User: A tyrosine on one strand of my target, the DUF3060 domain-containing protein from Profundicola chukchiensis, meets two loops of a nanobody. How does the binder sit around it?

Target: MKKLLLSVSLVGLGVMGFAQDEMKKVEKETVEVVAQPDGSIVIEGDNKEESVSLNGEKLIVKGNNIVVHGAGDASEVIVEGDGCQVVVDSSEKIDIQGSKSYVYYRKGEPETKVSDGSAVQKIDS

Starting nanobody: QVQLVESGGGLVQPGRSLRLSCAASGYDFELFRMAWYRQAPGKQRELVASILDEEHINYADSVKGRFTISRDNGKNTVYLQMNSLKPEDTAVYYCNVPVLDYWGQGTQVTVSS

The two are predicted to dock like this:
Amino acid sequence: MKKLLLSVSLVGLGVMGFAQDEMKKVEKETVEVVAQPDGSIVIEGDNKEESVSLNGEKLIVKGNNIVVHGAGDASEVIVEGDGCQVVVDSSEKIDIQGSKSYVYYRKGEPETKVSDGSAVQKIDS
Amino acid sequence: QVQLVESGGGLVQPGRSLRLSCAASGYDFELFRMAWYRQAPGKQRELVASILDEEHINYADSVKGRFTISRDNGKNTVYLQMNSLKPEDTAVYYCNVPVLDYWGQGTQVTVSS
């Protein structure tokens, strides 16, 4: 009786020059946040949590039950969906169109337009 | 000063139930969505459930139909009812205020024969 032992040894060559993979990961992370041609940042979908960097952009939140961690200053925050919570450092304008949605800011005095059961509140850092 | 204090964890057999509580203080509780996260050893922390009110609830797929999140704004408390527990539910469970990134210290749940 002869046992056949097949041993296959695969020696992988070292993989070189992998900056490409880091770039793809960064691009994939930024793709979760859709930038518009006019510079606006649009967050769509439902039941998600996103972080964005803000340097004067308009931030638009279109889905429901979205949590947004905005780092920096917006020119405008528009919340179209229900049950959303958004924090920014500051915004010049805040427009909440959805219900039970809240926008929190840390500094400044935004112009606000707020619909049924929604609120804008200044919070301590 | 914000405090989130979880309780109700323990060791239970598979198929049993536990109810977690998170007592919150130091902020306007009813204005904020509350969440439960869990972290198993060697794994990343993951969302279990979140609630703003009864019309704005989200569950992870792995717990739908077994876990129920609820809140009592009069008691500043959020709950997680965990039914039909499985060994893969073993983790430290954390209470969290997602938009403000406040976290409790966690409570251990262990599901084992």

Reply: That is the target's Tyr104, numbering each chain sequentially rather than by an antibody scheme. Every structure and binding effect here is a computational judgment of the interface, not a measurement.

In the binder's CDR1, Phe32 rests on Tyr104, the Leu31 backbone hydrogen-bonds to it and to target Gln85, and Arg33 bonds to target Asn65. In CDR3, Val99 lies against the target's Val67, Gln85, Val86, Val87 and Tyr104. CDR2 covers nearby target loops, where its Asp53 forms a salt bridge with Lys100.

User: What's the binding outcome of V99Y in the nanobody?

Reply: A large predicted reduction. Valine fits a mostly nonpolar patch on the target's strands, whereas the tyrosine variant cannot be placed reliably. The rigid ring may be too bulky there. The starting design remains the running best.

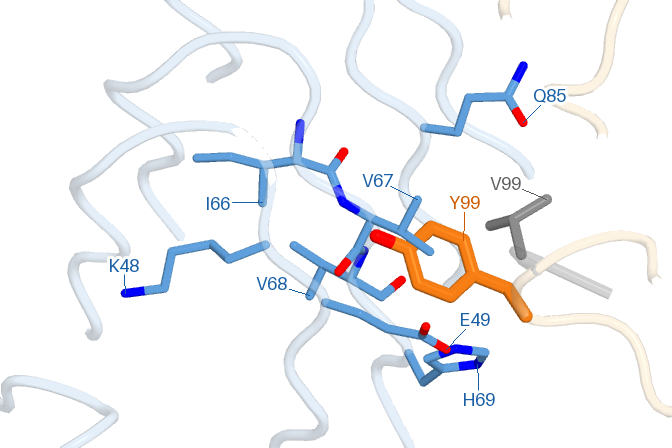
V99Y is laid onto the earlier pose, with the old side chain gray, the new one orange and target residues, including Val67, His69 and Gln85, blue. Throughout, dashed lines are the polar contacts of just the one model drawn; only those that persist from model to model count as bonds in the text.

User: Determine whether binding rises after F32Y.

Reply: Yes, it is predicted to rise. Both rings lie against target Tyr104, and the binder shifts. The added hydroxyl has no clear partner, so the contacts leave the gain unexplained. Tyr32 joins the running best.

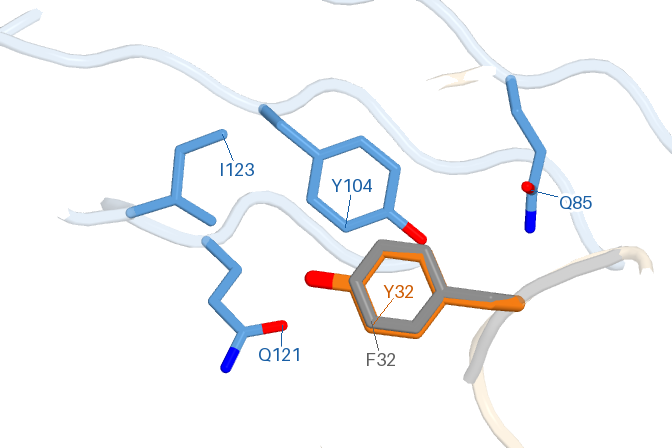
F32Y is shown with target Gln85, Tyr104, Gln121 and Ile123.

User: Rate Y32L: helps, hurts, or neutral?

Reply: Hurts badly, by prediction. Leucine still reaches target Tyr104, but the binder moves and its His56 leaves target Asn65 and Gly83. A flat ring at position 32 may help orient the whole nanobody.

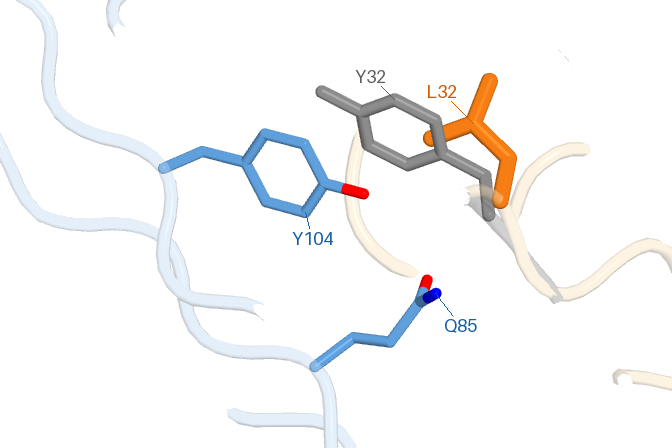
Y32L is shown near target Gln85 and Tyr104, with the old binder laid onto the new pose.

User: What's the outcome of Y32V with H56R?

Reply: A steep drop in predicted binding. Tyr32 lies on target Tyr104 and CDR2's His56 on target Asn65, Gly83 and Lys100; with both replaced, no dependable arrangement emerges. This variant cannot apportion the blame.

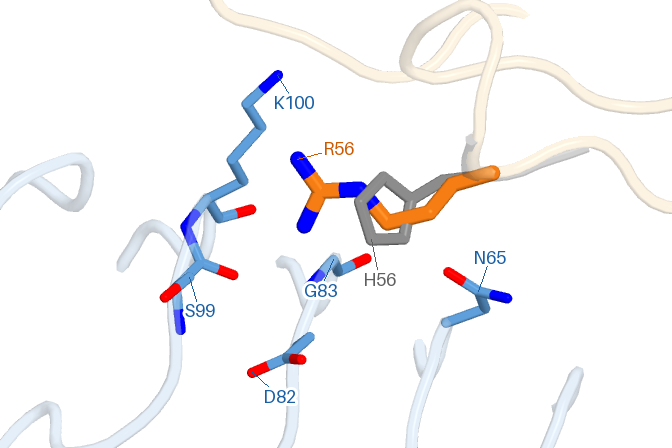
H56R is laid onto the earlier pose beside target Asn65, Asp82, Gly83 and Lys100.

User: Does binding rise after N58L and V99M together?

Reply: Yes, computed binding rises. In CDR2, Leu58 keeps asparagine's contact with target Asn47 and adds Lys48. Met99 gives up target Val67 but still covers Gln85, Val86, Val87 and Tyr104, a surface that plausibly suits a flexible, nonpolar chain. As the binder resettles, its Tyr32 hydrogen-bonds to target Gln121 and its Ile57 backbone to target Asn65. Both mutations carry forward, and neither can claim the credit alone.

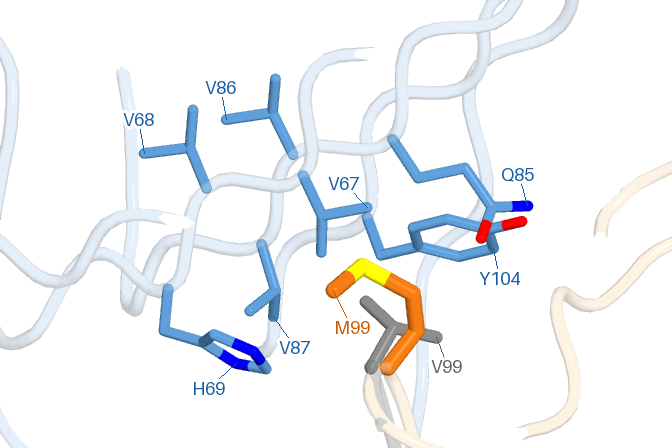
V99M is shown with target Gln85, Val86, Val87 and Tyr104, with the old binder laid onto the new pose.

User: Rate Y32I with L52I: helps, hurts, or neutral?

Reply: Hurts predicted binding severely. In the running best, Tyr32 engages target Tyr104 and Gln121, and CDR2's Leu52 touches target Gly83. The variant has no trustworthy pose. Isoleucine offers neither ring nor hydroxyl at 32, though either mutation could be responsible.

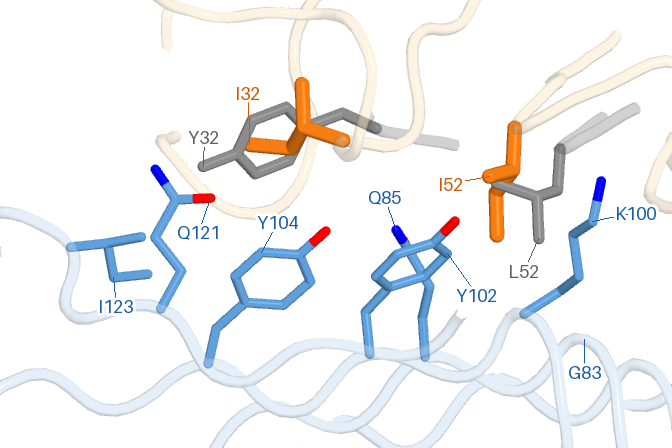
L52I and Y32I appear with target Gly83, Tyr102, Tyr104 and Gln121.

User: What's the binding outcome of M99T?

Reply: A large modelled reduction. Threonine retains target Gln85, Val87 and Tyr104 but loses Val86, and the binder shifts, breaking the bond from its Tyr32 to target Gln121. A short, polar side chain probably suits this greasy patch poorly.

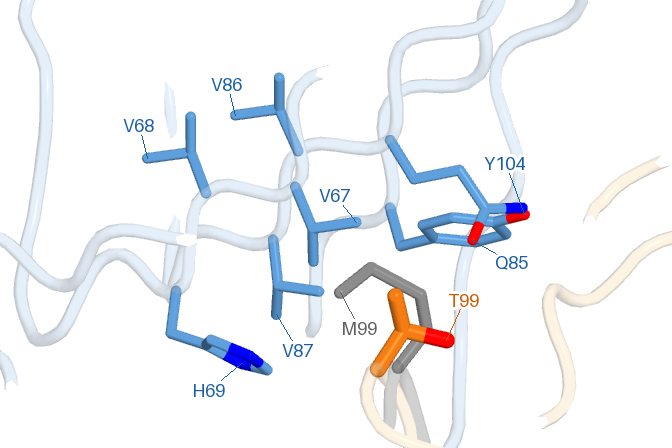
M99T is shown against target Gln85, Val86, Val87 and Tyr104.

User: Determine whether binding rises after L31M.

Reply: Yes, it rises in the prediction. Leu31 holds target Gln85 and Tyr104 through backbone hydrogen bonds alone. Methionine keeps these and also lies against target Tyr102 and Gln121, probably because its unbranched chain reaches farther. This variant becomes the running best.

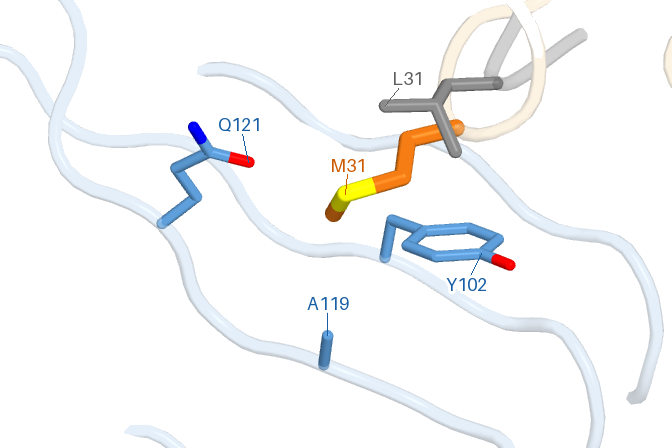
L31M is shown beside target Tyr102, Ala119 and Gln121.

User: How would you rate P98Y with M99K?

Reply: It is predicted to hurt greatly. In CDR3, Pro98 only grazes target Glu49 and His69, while Tyr98 meets Val67, His69, Gln85 and Tyr104 and bonds to the target's backbone. But Lys99 loses methionine's contacts with Gln85 and Val86 and lands near target Arg106, and the shifted binder's Leu100 leaves target Ile123. Repulsion between the positive charges may contribute, as may crowding by the new ring.

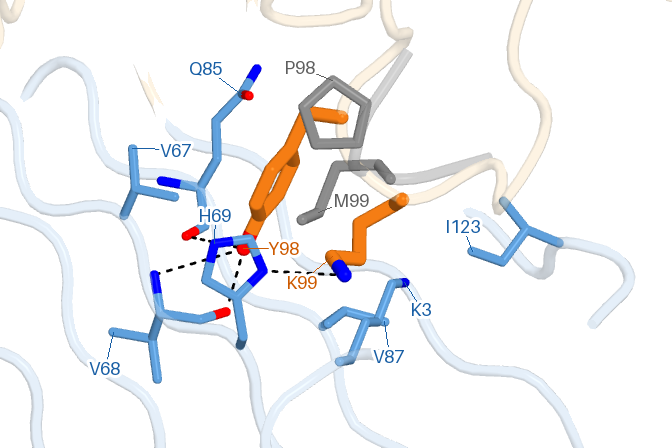
M99K and P98Y appear with target Val67, His69, Gln85, Val87 and Ile123.

User: What's the outcome of Y32N with H56T?

Reply: A sharp reduction in expected binding. Asn32 hydrogen-bonds to target Tyr104 instead of lying against it, and Thr56 keeps target Asn65 and Gly83 but drops Asp82. The binder moves, bringing its Leu58 onto Asn65 and breaking its Arg33 backbone bond to target Gln85. The new contacts apparently fail to repay the losses.

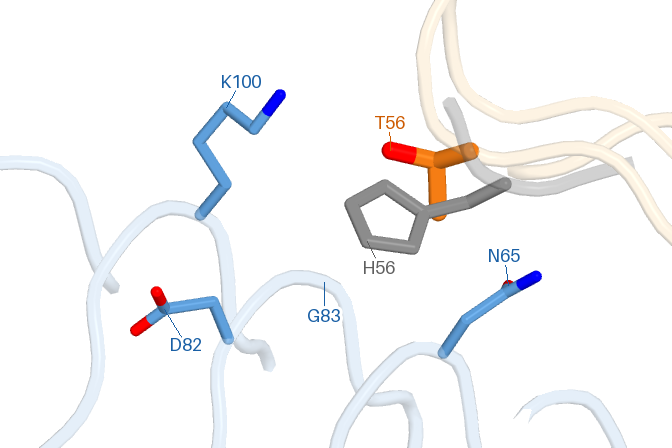
H56T is shown with target Asn65, Asp82, Gly83 and Lys100.

User: Does binding rise after M99F?

Reply: No, it is predicted to fall. Phenylalanine keeps methionine's partners and adds target Val67, Val68 and His69, with further gains elsewhere. However, the binder's Met31 and Arg33 lose their backbone bonds to target Gln85. The stiff ring may fit less comfortably despite touching more, so Met99 stays.

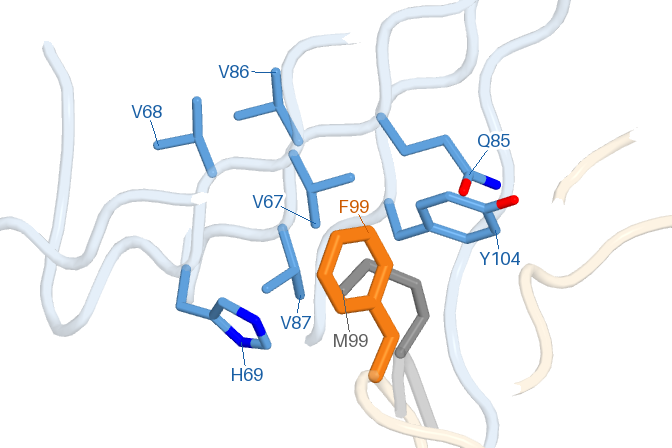
M99F is shown among target Val67, His69, Gln85, Val87 and Tyr104.

User: Rate Y32I alone: helps, hurts, or neutral?

Reply: Hurts heavily, as modelled. Isoleucine still contacts target Tyr104, while binder Leu52 loses target Tyr102. That small change hardly explains so large a drop, though a branched chain may be a poor substitute for ring-to-ring contact.

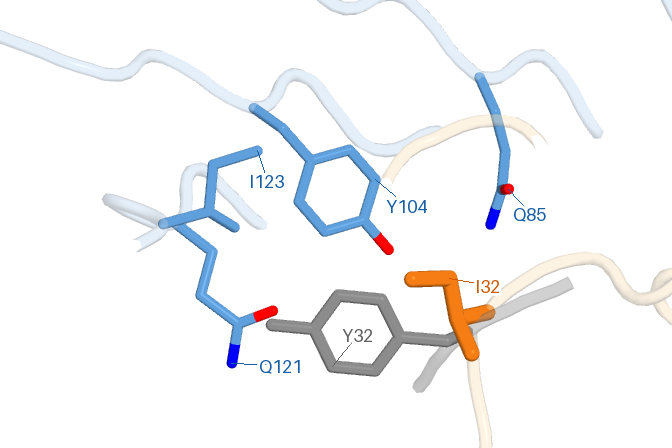
Y32I appears with target Gln85, Tyr104, Gln121 and Ile123.

User: What's the binding outcome of M31F with H56D?

Reply: A major predicted reduction. Met31 reaches target Tyr102 and Gln121, and His56 sits on target Asn65, Asp82 and Gly83, but the variant finds no convincing placement. Aspartate might repel Asp82, or phenylalanine might be too rigid; the two effects cannot be separated.

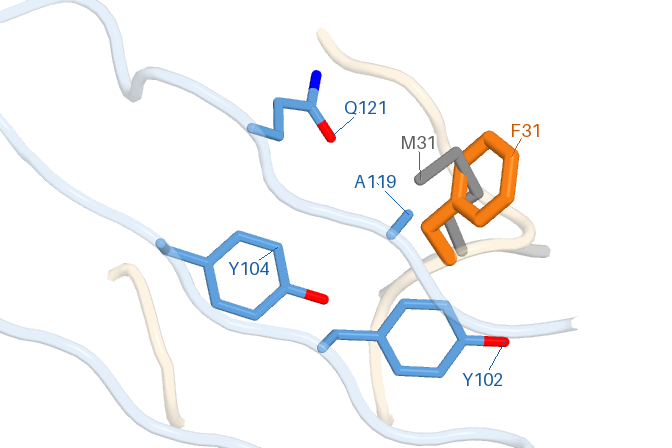
M31F is shown near target Tyr102, Tyr104, Ala119 and Gln121.

User: Determine whether binding rises after R33N with L100F.

Reply: No, computed binding falls steeply. Arg33 bonds to target Asn65 and Gln85 and leans on Val67, while CDR3's Leu100 meets target Ile123. After the mutations, the binder's position is uncertain. Asparagine may lack arginine's reach, or the larger ring may not fit.

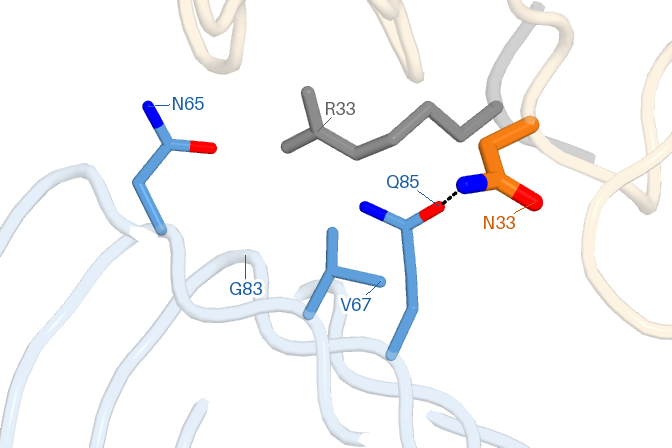
R33N is shown with target Asn65, Val67, Gly83 and Gln85.

User: Rate L52F with E55V: helps, hurts, or neutral?

Reply: Helps, according to the prediction. In CDR2, Phe52 keeps leucine's contact with target Tyr102 and exchanges Gly83 for Gln85. Glu55 only brushes target Lys100, and Val55 has no lasting partner. The binder shifts: its Tyr32 gains target Ile123, its His56 gains Lys100, and its Arg33 side chain bonds to Gln85 in place of the Met31 and Arg33 backbone bonds. A ring beside Tyr102 is a plausible benefit, but neither mutation is tested alone. Both enter the running best.

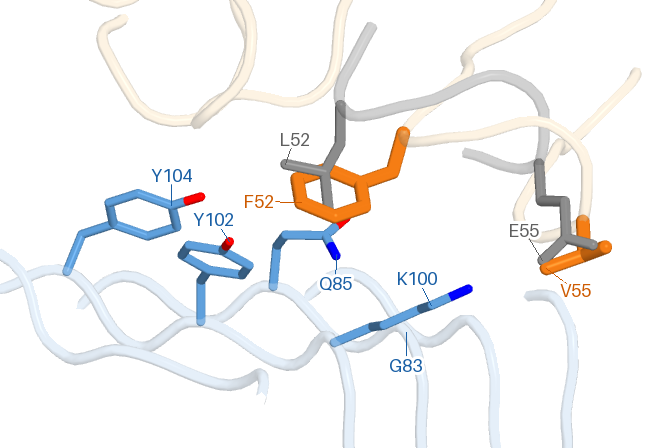
L52F and E55V appear with target Gly83, Gln85, Lys100 and Tyr102.

User: What's the outcome of Y32A with F52N?

Reply: A reduction in predicted binding. Ala32 loses target Ile123 and scarcely reaches Tyr104. Asn52 leaves target Tyr102, touching Gly83 and bonding to Gln85 and the Lys100 backbone. In the shifted pose, binder Met31 gains contacts, which may soften the loss, but the salt bridge from binder Asp53 to Lys100 breaks.

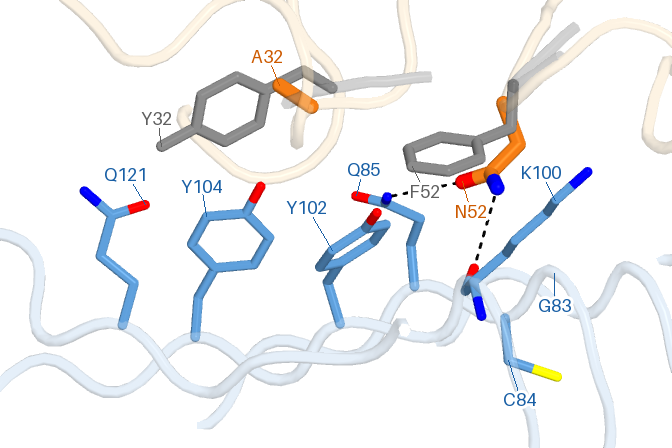
F52N and Y32A are shown with target Gly83, Gln85, Lys100, Tyr102 and Tyr104.

User: Does binding rise after Y32V alone?

Reply: No, it is expected to fall sharply. Tyrosine spans target Tyr104 and Ile123, whereas valine only skims Tyr104. The binder moves, its Met31 losing target Gln121 and its His56 losing target Lys100. Valine seems too small to replace the ring.

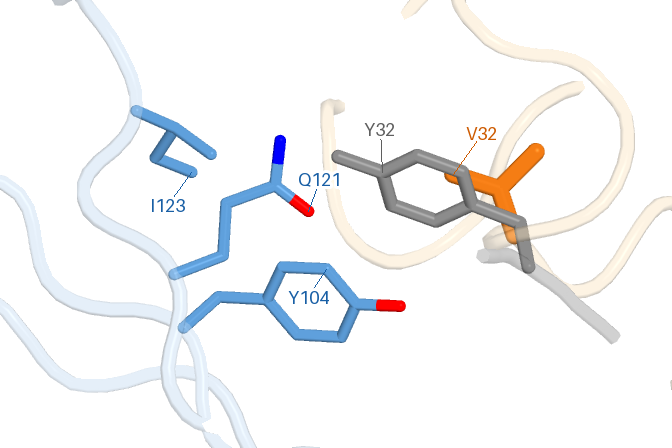
Y32V is shown beside target Tyr104, Gln121 and Ile123.

User: Which design comes out best overall?

Reply: The one carrying L31M, F32Y, L52F, E55V, N58L and V99M. It is predicted to bind far better than the starting nanobody, with a confidently modelled interface.

Final sequence: QVQLVESGGGLVQPGRSLRLSCAASGYDFEMYRMAWYRQAPGKQRELVASIFDEVHILYADSVKGRFTISRDNGKNTVYLQMNSLKPEDTAVYYCNVPMLDYWGQGTQVTVSS

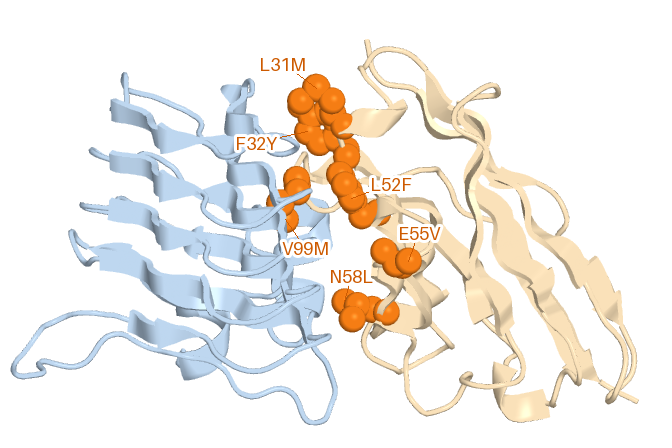
The final complex is shown with the target pale blue, the binder pale orange and the side chains that differ from the start as orange spheres.

User: So what does this target want from a binder?

Reply: The predictions favor aromatic and flexible nonpolar side chains across its strands. At binder position 32 they prefer tyrosine, against target Tyr104 and Ile123. Methionine suits position 31, reaching target Tyr102 and Gln121, and position 99, covering the patch around target Val86 and Val87. The best design also sets Phe52 against target Tyr102 and Leu58 against target Asn47 and Lys48, though these, like Met99, arrive in paired mutations.

Polar contacts complete the modelled interface: binder Arg33 bonds to target Asn65 and Gln85, Asp53 pairs with target Lys100, and His56 rests on the neighboring target loops. None of these binder residues is mutated alone, so keeping them is a cautious choice.

The predictions argue against nonaromatic residues at 32 and against rings or threonine at 99, and, less certainly, against a positive charge near target Arg106. They favor a side chain that fits its patch over one that merely touches more of the target.